Target, a polymerase nucleotidyl transferase domain-containing protein from Hyphomicrobiales: MRPSAALRARMGAVRAVIARYPVQNPRIFGSASRGDDLDGSDLDLLVDPMETTTLFDLAGLKLELEALLGVAVDIATPLALRSGIDRAIADDLRPL

Starting binder, a 117-residue nanobody: QVQLVESGGGLVQAGGSLRLSCAASGITFIAYSFAWYRQDPGKQRALVARILLGGSAYYDDSVKGRFTISRDNAKNTVHLQMNSLKPEDTAVYYCNAVPVLTGTQYWGQGTQVTVSS

Computed backbone of the complex, before any changes:
Amino acid sequence: MRPSAALRARMGAVRAVIARYPVQNPRIFGSASRGDDLDGSDLDLLVDPMETTTLFDLAGLKLELEALLGVAVDIATPLALRSGIDRAIADDLRPL
Amino acid sequence: QVQLVESGGGLVQAGGSLRLSCAASGITFIAYSFAWYRQDPGKQRALVARILLGGSAYYDDSVKGRFTISRDNAKNTVHLQMNSLKPEDTAVYYCNAVPVLTGTQYWGQGTQVTVSS
Repeated sequence: MRPSAALRARMGAVRAVIARYPVQNPRIFGSASRGDDLDGSDLDLLVDPMETTTLFDLAGLKLELEALLGVAVDIATPLALRSGIDRAIADDLRPL
Repeated sequence: QVQLVESGGGLVQAGGSLRLSCAASGITFIAYSFAWYRQDPGKQRALVARILLGGSAYYDDSVKGRFTISRDNAKNTVHLQMNSLKPEDTAVYYCNAVPVLTGTQYWGQGTQVTVSS
């Protein structure tokens, strides 16, 4: 199943999962955001970490969303994307 | 101490291929986003490719379809496979690592890639 289709079908559940983690401002980018994703594409999710966020929180979020959606999920933060690609990603950002 | 060591650069004919490697030490590798940058003399470093924690890759338009970034979490290495090389790809290539929770940028020493016509 395409990540964009899985997300559309389960948007309410996705938001509920994200709300249980110490992250803010979830948005997608990349092929799923543009709608040119294929079966086997990742869902690229950008979140803002909080002061208390740990790597275990990000790993847990990734795994829980993958179980819910049945597609691969990749987690990014703004701090890791500061250089060069940010304009292309900014154009693709879609809030959840 | 974070260290990034690039290797695999060299001289190659146009149309040829090179594979760059970046060996990372002193970090929790899976917590980092990695990138390759390149720098022409007199210019600022420009992003070539980025790979996210889960393996999603993003490319500058000038290298899309020719270059492939990858990461090997078991070996703590990042690679850049460069195919169909052009003279305009001639540059010093730098490995960049950024931890996703703090954003501190770490850089390697660079490796020279020279593509002759």

The site combined a hydrophobic surface, including target Phe29, Leu55, Ala80, Leu81 and Ile85, with an acidic cluster of Asp42, Asp44 and Asp74. The binder's CDR2 faced the acidic cluster, CDR1 and CDR3 lay against target Leu55 and Ala80, and framework residues met the target loop from Ser83 to Ile85. Numbering is sequential along each chain, and all mutations were in the binder. Structures and outcomes alike were computed and remain unverified by experiment. Each mutant was built on and compared with the reference, the best design up to that point.

## Mutant 1: Ser56Asp

Ser56Asp in CDR2 was predicted to bind far worse. The serine had hydrogen-bonded to target Asp42, Asp44 and Asp74, whereas the mutant could not be placed reliably. Another carboxylate would probably be repelled here, and could not donate hydrogen bonds as the hydroxyl had.

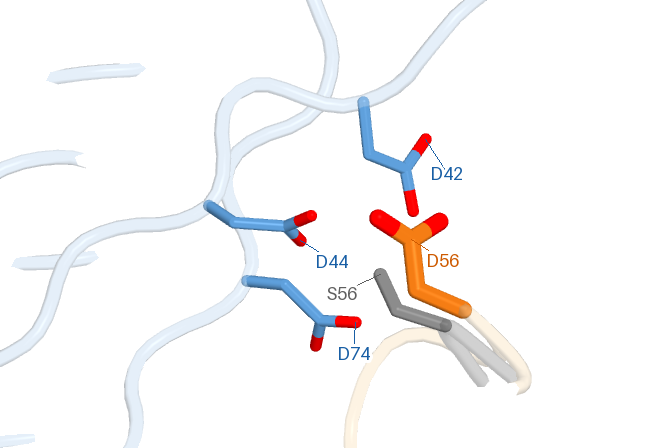
Ser56Asp, with the old side chain in gray, the new one in orange, and target Asp42, Asp44 and Asp74 in blue. Here and below, any dashes link polar atoms that lie close in one sampled model; the text goes by what most predictions agree on, which may be fewer bonds.

## Mutant 2: Ser33Thr

Ser33Thr in CDR1 increased predicted affinity, and the mutant became the reference. Serine had only grazed target Ala80. Threonine packed against it and hydrogen-bonded to its backbone, while binder Arg50 lost its own bond to that backbone. The added methyl group may have improved packing and oriented the hydroxyl.

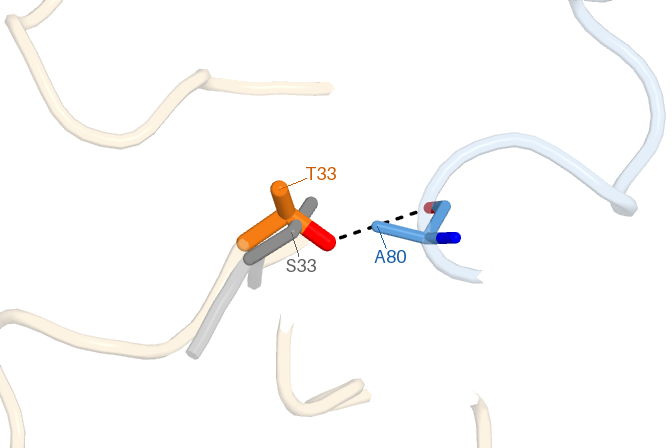
Ser33Thr beside target Ala80.

## Mutant 3: Leu52Phe and Thr104Ser

Leu52Phe in CDR2 with Thr104Ser in CDR3 underperformed in silico. Phenylalanine kept leucine's contact with target Phe29 but exchanged Asp74 for Ala76 and Leu81, and position 104 lost a marginal contact with target Arg82. Binder Thr33 and Tyr37 also lost hydrogen bonds to the target. The ring may have shifted the interface, although the mutations were not separated.

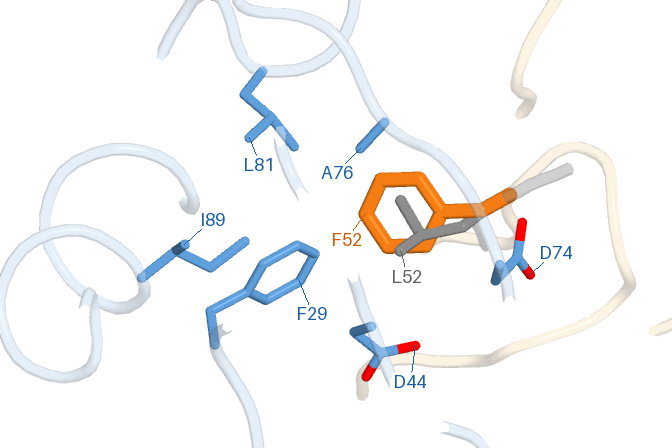
Leu52Phe among target Phe29, Asp74, Ala76 and Leu81.

## Mutant 4: Pro99Glu and Thr102Val

With Pro99Glu and Thr102Val in CDR3, predicted binding was stronger, and both were carried forward. Before and after, these positions only brushed target Ala80 and Leu79, respectively, so their own contacts did not explain the gain. Binder Val98 newly packed against target Arg82, perhaps through an adjustment of the loop.

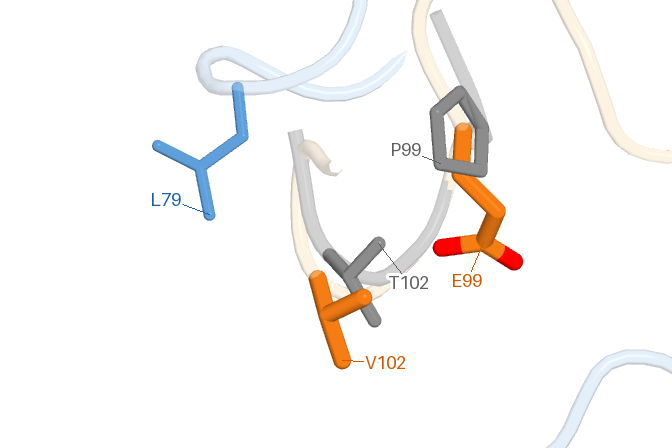
Pro99Glu and Thr102Val with target Leu79.

## Mutant 5: Val100Ile

Val100Ile in CDR3 left predicted affinity essentially unchanged and was not kept. Isoleucine preserved the packing on target Leu58 and Thr77 and the backbone hydrogen bond to Thr77, while trading Ala80 for Ala76. Binder Tyr37 and Gln105 gained contacts with target Ser83, and binder Val98 lost target Arg82, changes that may have offset each other.

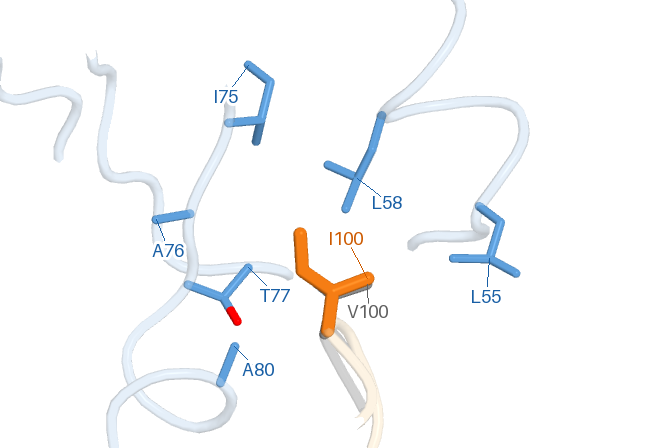
Val100Ile near target Leu58, Ala76, Thr77 and Ala80.

## Mutant 6: Leu52Ile

The Leu52Ile mutant was expected to be a much weaker binder. Leucine had rested against target Phe29 and Asp74, but isoleucine reached only Asp74. Branching closer to the backbone probably kept this equally large side chain from the aromatic ring.

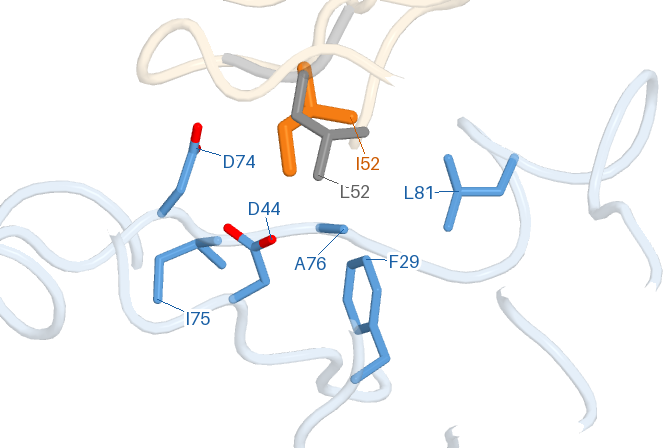
Leu52Ile with target residues including Phe29 and Asp74.

## Mutant 7: Leu52Met and Val100Leu

Combining Leu52Met with Val100Leu decreased predicted affinity sharply. Methionine left target Phe29 and Asp74 for Ala76 and Leu81, and binder Arg50 lost its contact with Leu81. Binder Leu100 kept the backbone bond to target Thr77 and exchanged Ala80 for Leu55 and Ala76. Given mutant 6, position 52 was a plausible cause, but it was not isolated.

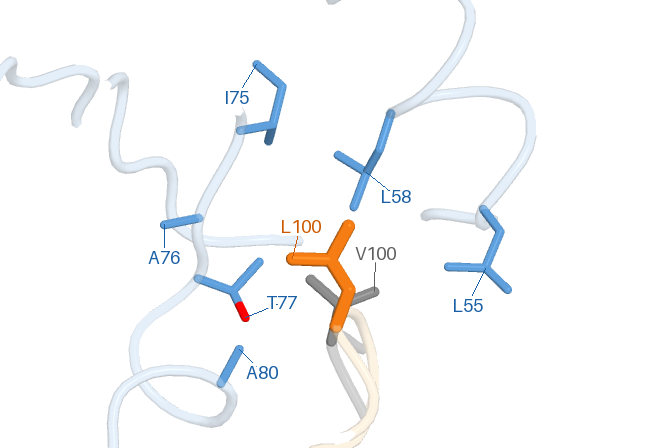
Val100Leu near target Leu55, Leu58, Ala76, Thr77 and Ala80.

## Mutant 8: Leu101Tyr

Leu101Tyr in CDR3 made predicted binding far weaker. Leucine had nestled among target Pro49, Thr53, Thr54, Leu55 and Leu58. No dependable complex emerged with tyrosine, whose long, polar-tipped side chain may not have fitted there.

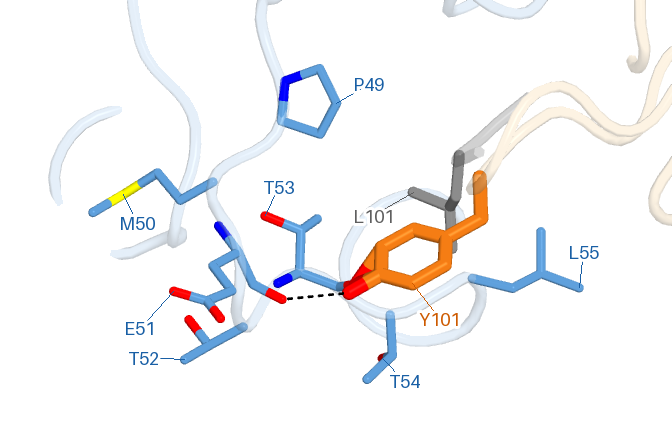
Leu101Tyr beside the target segment from Pro49 to Leu55.

## Mutant 9: Gly54Arg

Gly54Arg in CDR2 was predicted to bind worse. Arginine retained the backbone hydrogen bond to target Asp74, formed salt bridges with Asp42 and Glu66, and packed on Lys62, Ala72 and Asp74. However, its charge lay close to that of target Lys62, and binder Val98 lost target Arg82. Repulsion and the loss of glycine's backbone freedom may have outweighed the new contacts.

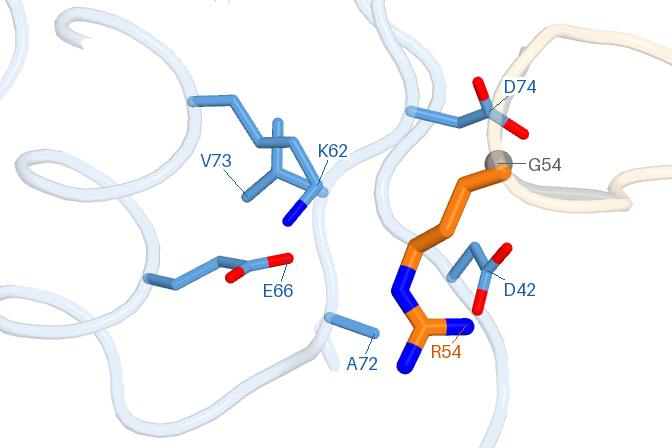
Gly54Arg among target Asp42, Lys62, Glu66, Ala72 and Asp74.

## Mutant 10: Val98Glu and Leu101Ile

The CDR3 pair Val98Glu and Leu101Ile underperformed greatly in silico. Valine had packed on target Ala80 and Arg82, and leucine on the patch around target Pro49. The mutant's position on the target was uncertain. A charge at a packing position, altered branching at 101, or both could have been responsible.

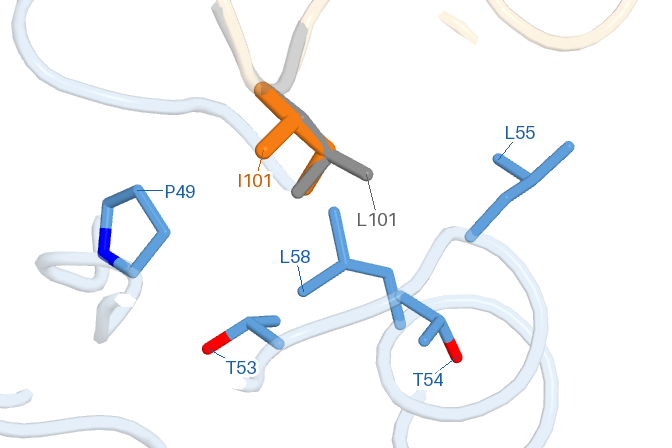
Leu101Ile with target Pro49, Thr53, Thr54, Leu55 and Leu58.

## Mutant 11: Ser56Phe

Predicted affinity fell steeply with Ser56Phe, and no reliable binding mode was found. Phenylalanine lacked the hydroxyl that had served the target's aspartates, and its ring probably crowded them.

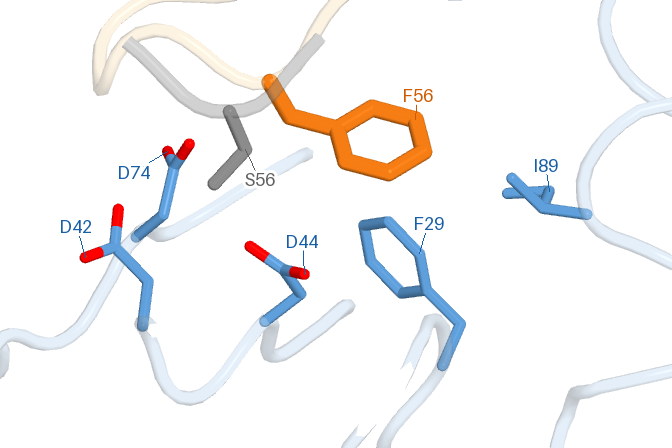
Ser56Phe near target Phe29, Asp42, Asp44 and Asp74.

## Mutant 12: Thr33Asn and Leu52Val

Thr33Asn together with Leu52Val was expected to give a far weaker binder. The original residues had engaged target Ala80, Phe29 and Asp74, but the mutant complex was too uncertain to assign contacts. Valine may have missed Phe29 as isoleucine had, while asparagine's share in the loss remained unknown.

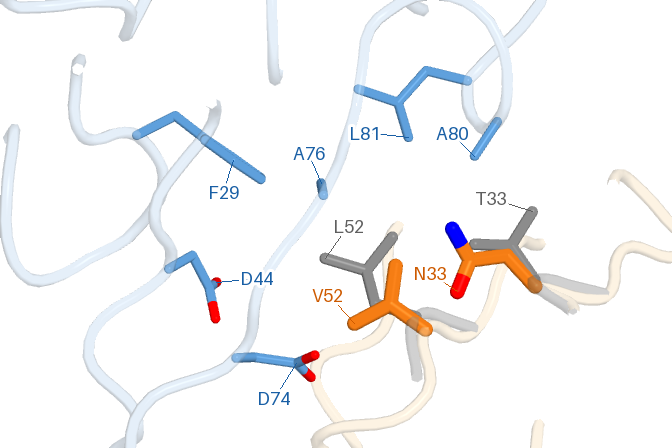
Thr33Asn and Leu52Val laid onto the earlier design's pose, with target Phe29, Asp74 and Ala80.

## Mutant 13: Ser56Thr and Leu101Phe

The mutant carrying Ser56Thr and Leu101Phe was predicted to bind much worse. It could not be placed with confidence, leaving the fate of serine's hydrogen bonds and leucine's packing unresolved. Both mutations kept the general chemistry but added bulk, suggesting that at least one position had little spare room.

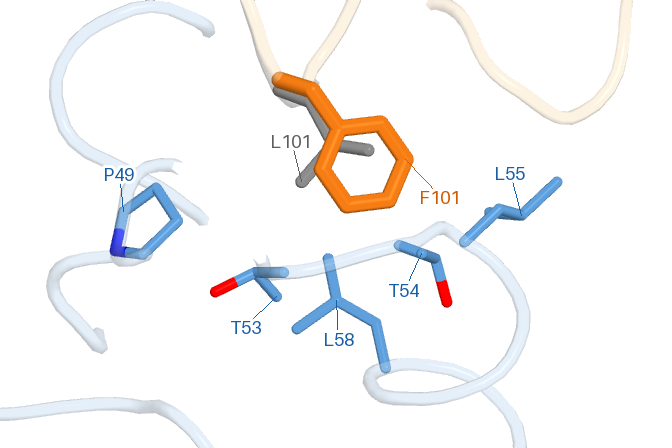
Leu101Phe with target Pro49, Thr53, Thr54, Leu55 and Leu58.

## Mutant 14: Arg50Phe and Val102Thr

Arg50Phe in CDR2 with the reversion Val102Thr increased predicted affinity greatly, and this mutant became the reference. Arginine had packed only on target Leu81, whereas phenylalanine also reached Arg82, Ile85 and Ile89. Target Arg82 gained hydrogen bonds with binder Thr33 and packing with binder Ala35, although binder Val100 lost its packing on target Leu58 and Thr77.

Position 102 still only skimmed target Leu79. Neither mutation was tested alone, but the contacts suggested that a neutral ring suited this hydrophobic patch better than a positive charge near target Arg82.

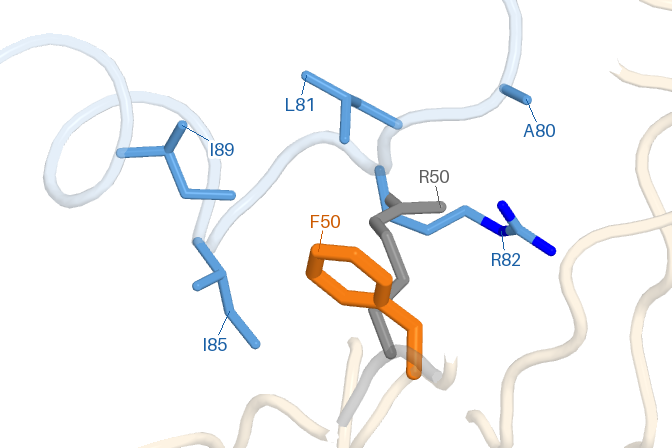
Arg50Phe among target Ala80, Leu81, Arg82, Ile85 and Ile89.

## Mutant 15: Thr33Val

Predicted binding was weaker with Thr33Val. Valine still packed on target Ala80 but lost the hydrogen bonds to Ala80 and Arg82. Binder Ala35, Tyr37 and Leu47 also lost their packing on target Arg82, although CDR3 regained some contacts. Because valine and threonine are similar in shape, the result pointed to a role for the hydroxyl.

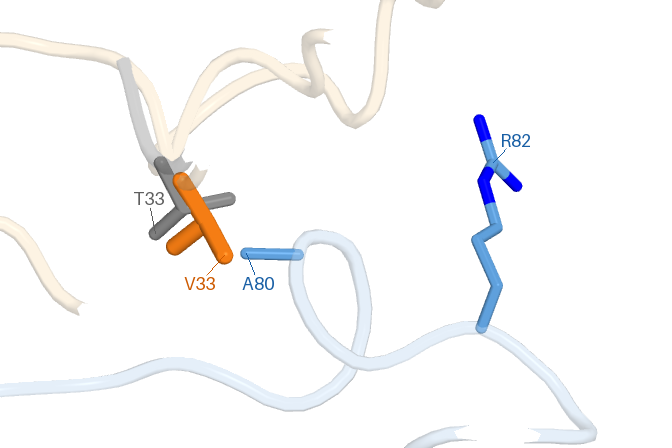
Thr33Val beside target Ala80 and Arg82.

## Mutant 16: Phe34Ile and Phe50Leu

Phe34Ile in CDR1 with Phe50Leu in CDR2 underperformed the reference in silico. Leucine retained target Ile85 but not Leu81, Arg82 or Ile89, and position 34 lost a faint contact with Arg82. Binder Ala35, Tyr37 and Leu47 again lost their packing on that arginine. Leucine probably covered the patch less fully than the ring had, though Phe34Ile may also have contributed.

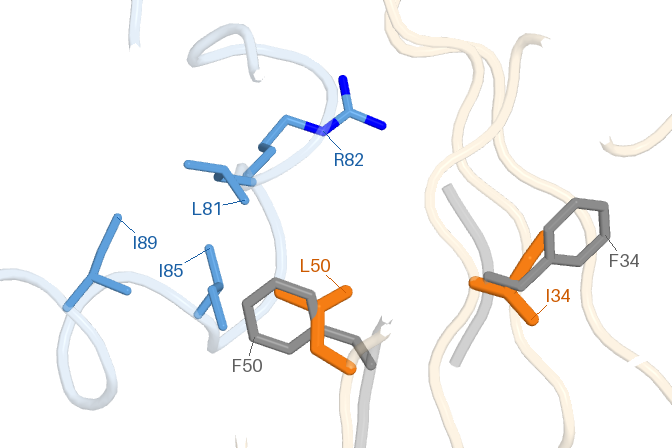
Phe34Ile and Phe50Leu with target Leu81, Arg82, Ile85 and Ile89.

## Final design and target preferences

The best design overall was mutant 14: QVQLVESGGGLVQAGGSLRLSCAASGITFIAYTFAWYRQDPGKQRALVAFILLGGSAYYDDSVKGRFTISRDNAKNTVHLQMNSLKPEDTAVYYCNAVEVLTGTQYWGQGTQVTVSS

It differed from the start by Ser33Thr, Arg50Phe and Pro99Glu and was predicted to bind far better, with a confidently modelled interface.

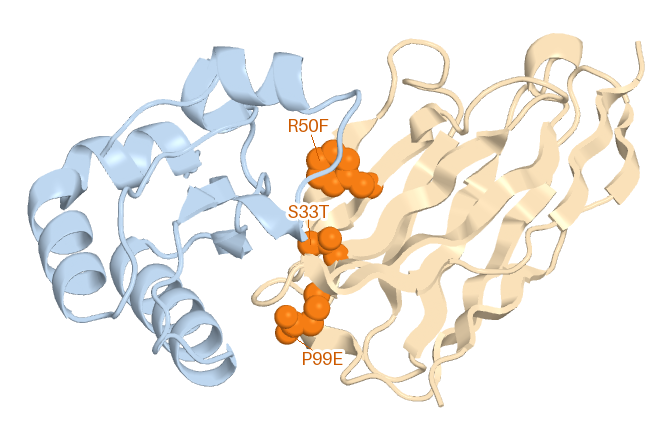
The final complex, with the target in pale blue, the binder in pale orange and side chains that differ from the start as orange spheres.

At the acidic cluster, the predictions favored a small hydrogen-bond donor, binder Ser56. It was accompanied by backbone bonds from binder residues 53 to 55 to target Asp74, and by a bond from binder Tyr58 to target Asp44. Along the target stretch from Ala80 to Ile89, they favored threonine at binder position 33, for both packing and hydrogen bonding, and designs with an aromatic ring at 50. In the final model, binder Ala35, Tyr37, Leu47, Asn96 and Val98 joined these two around target Arg82.

Leucine was the preferred shape at binder position 52, against target Phe29, and at 101, against the patch around target Pro49. Binder position 100 accepted valine or isoleucine, while 99 and 102 made little direct contact. The predictions argued against negative charge or bulk at binder position 56, branching near the backbone at 52, tyrosine at 101, arginine at 54 despite its salt bridges, and removal of the hydroxyl at 33.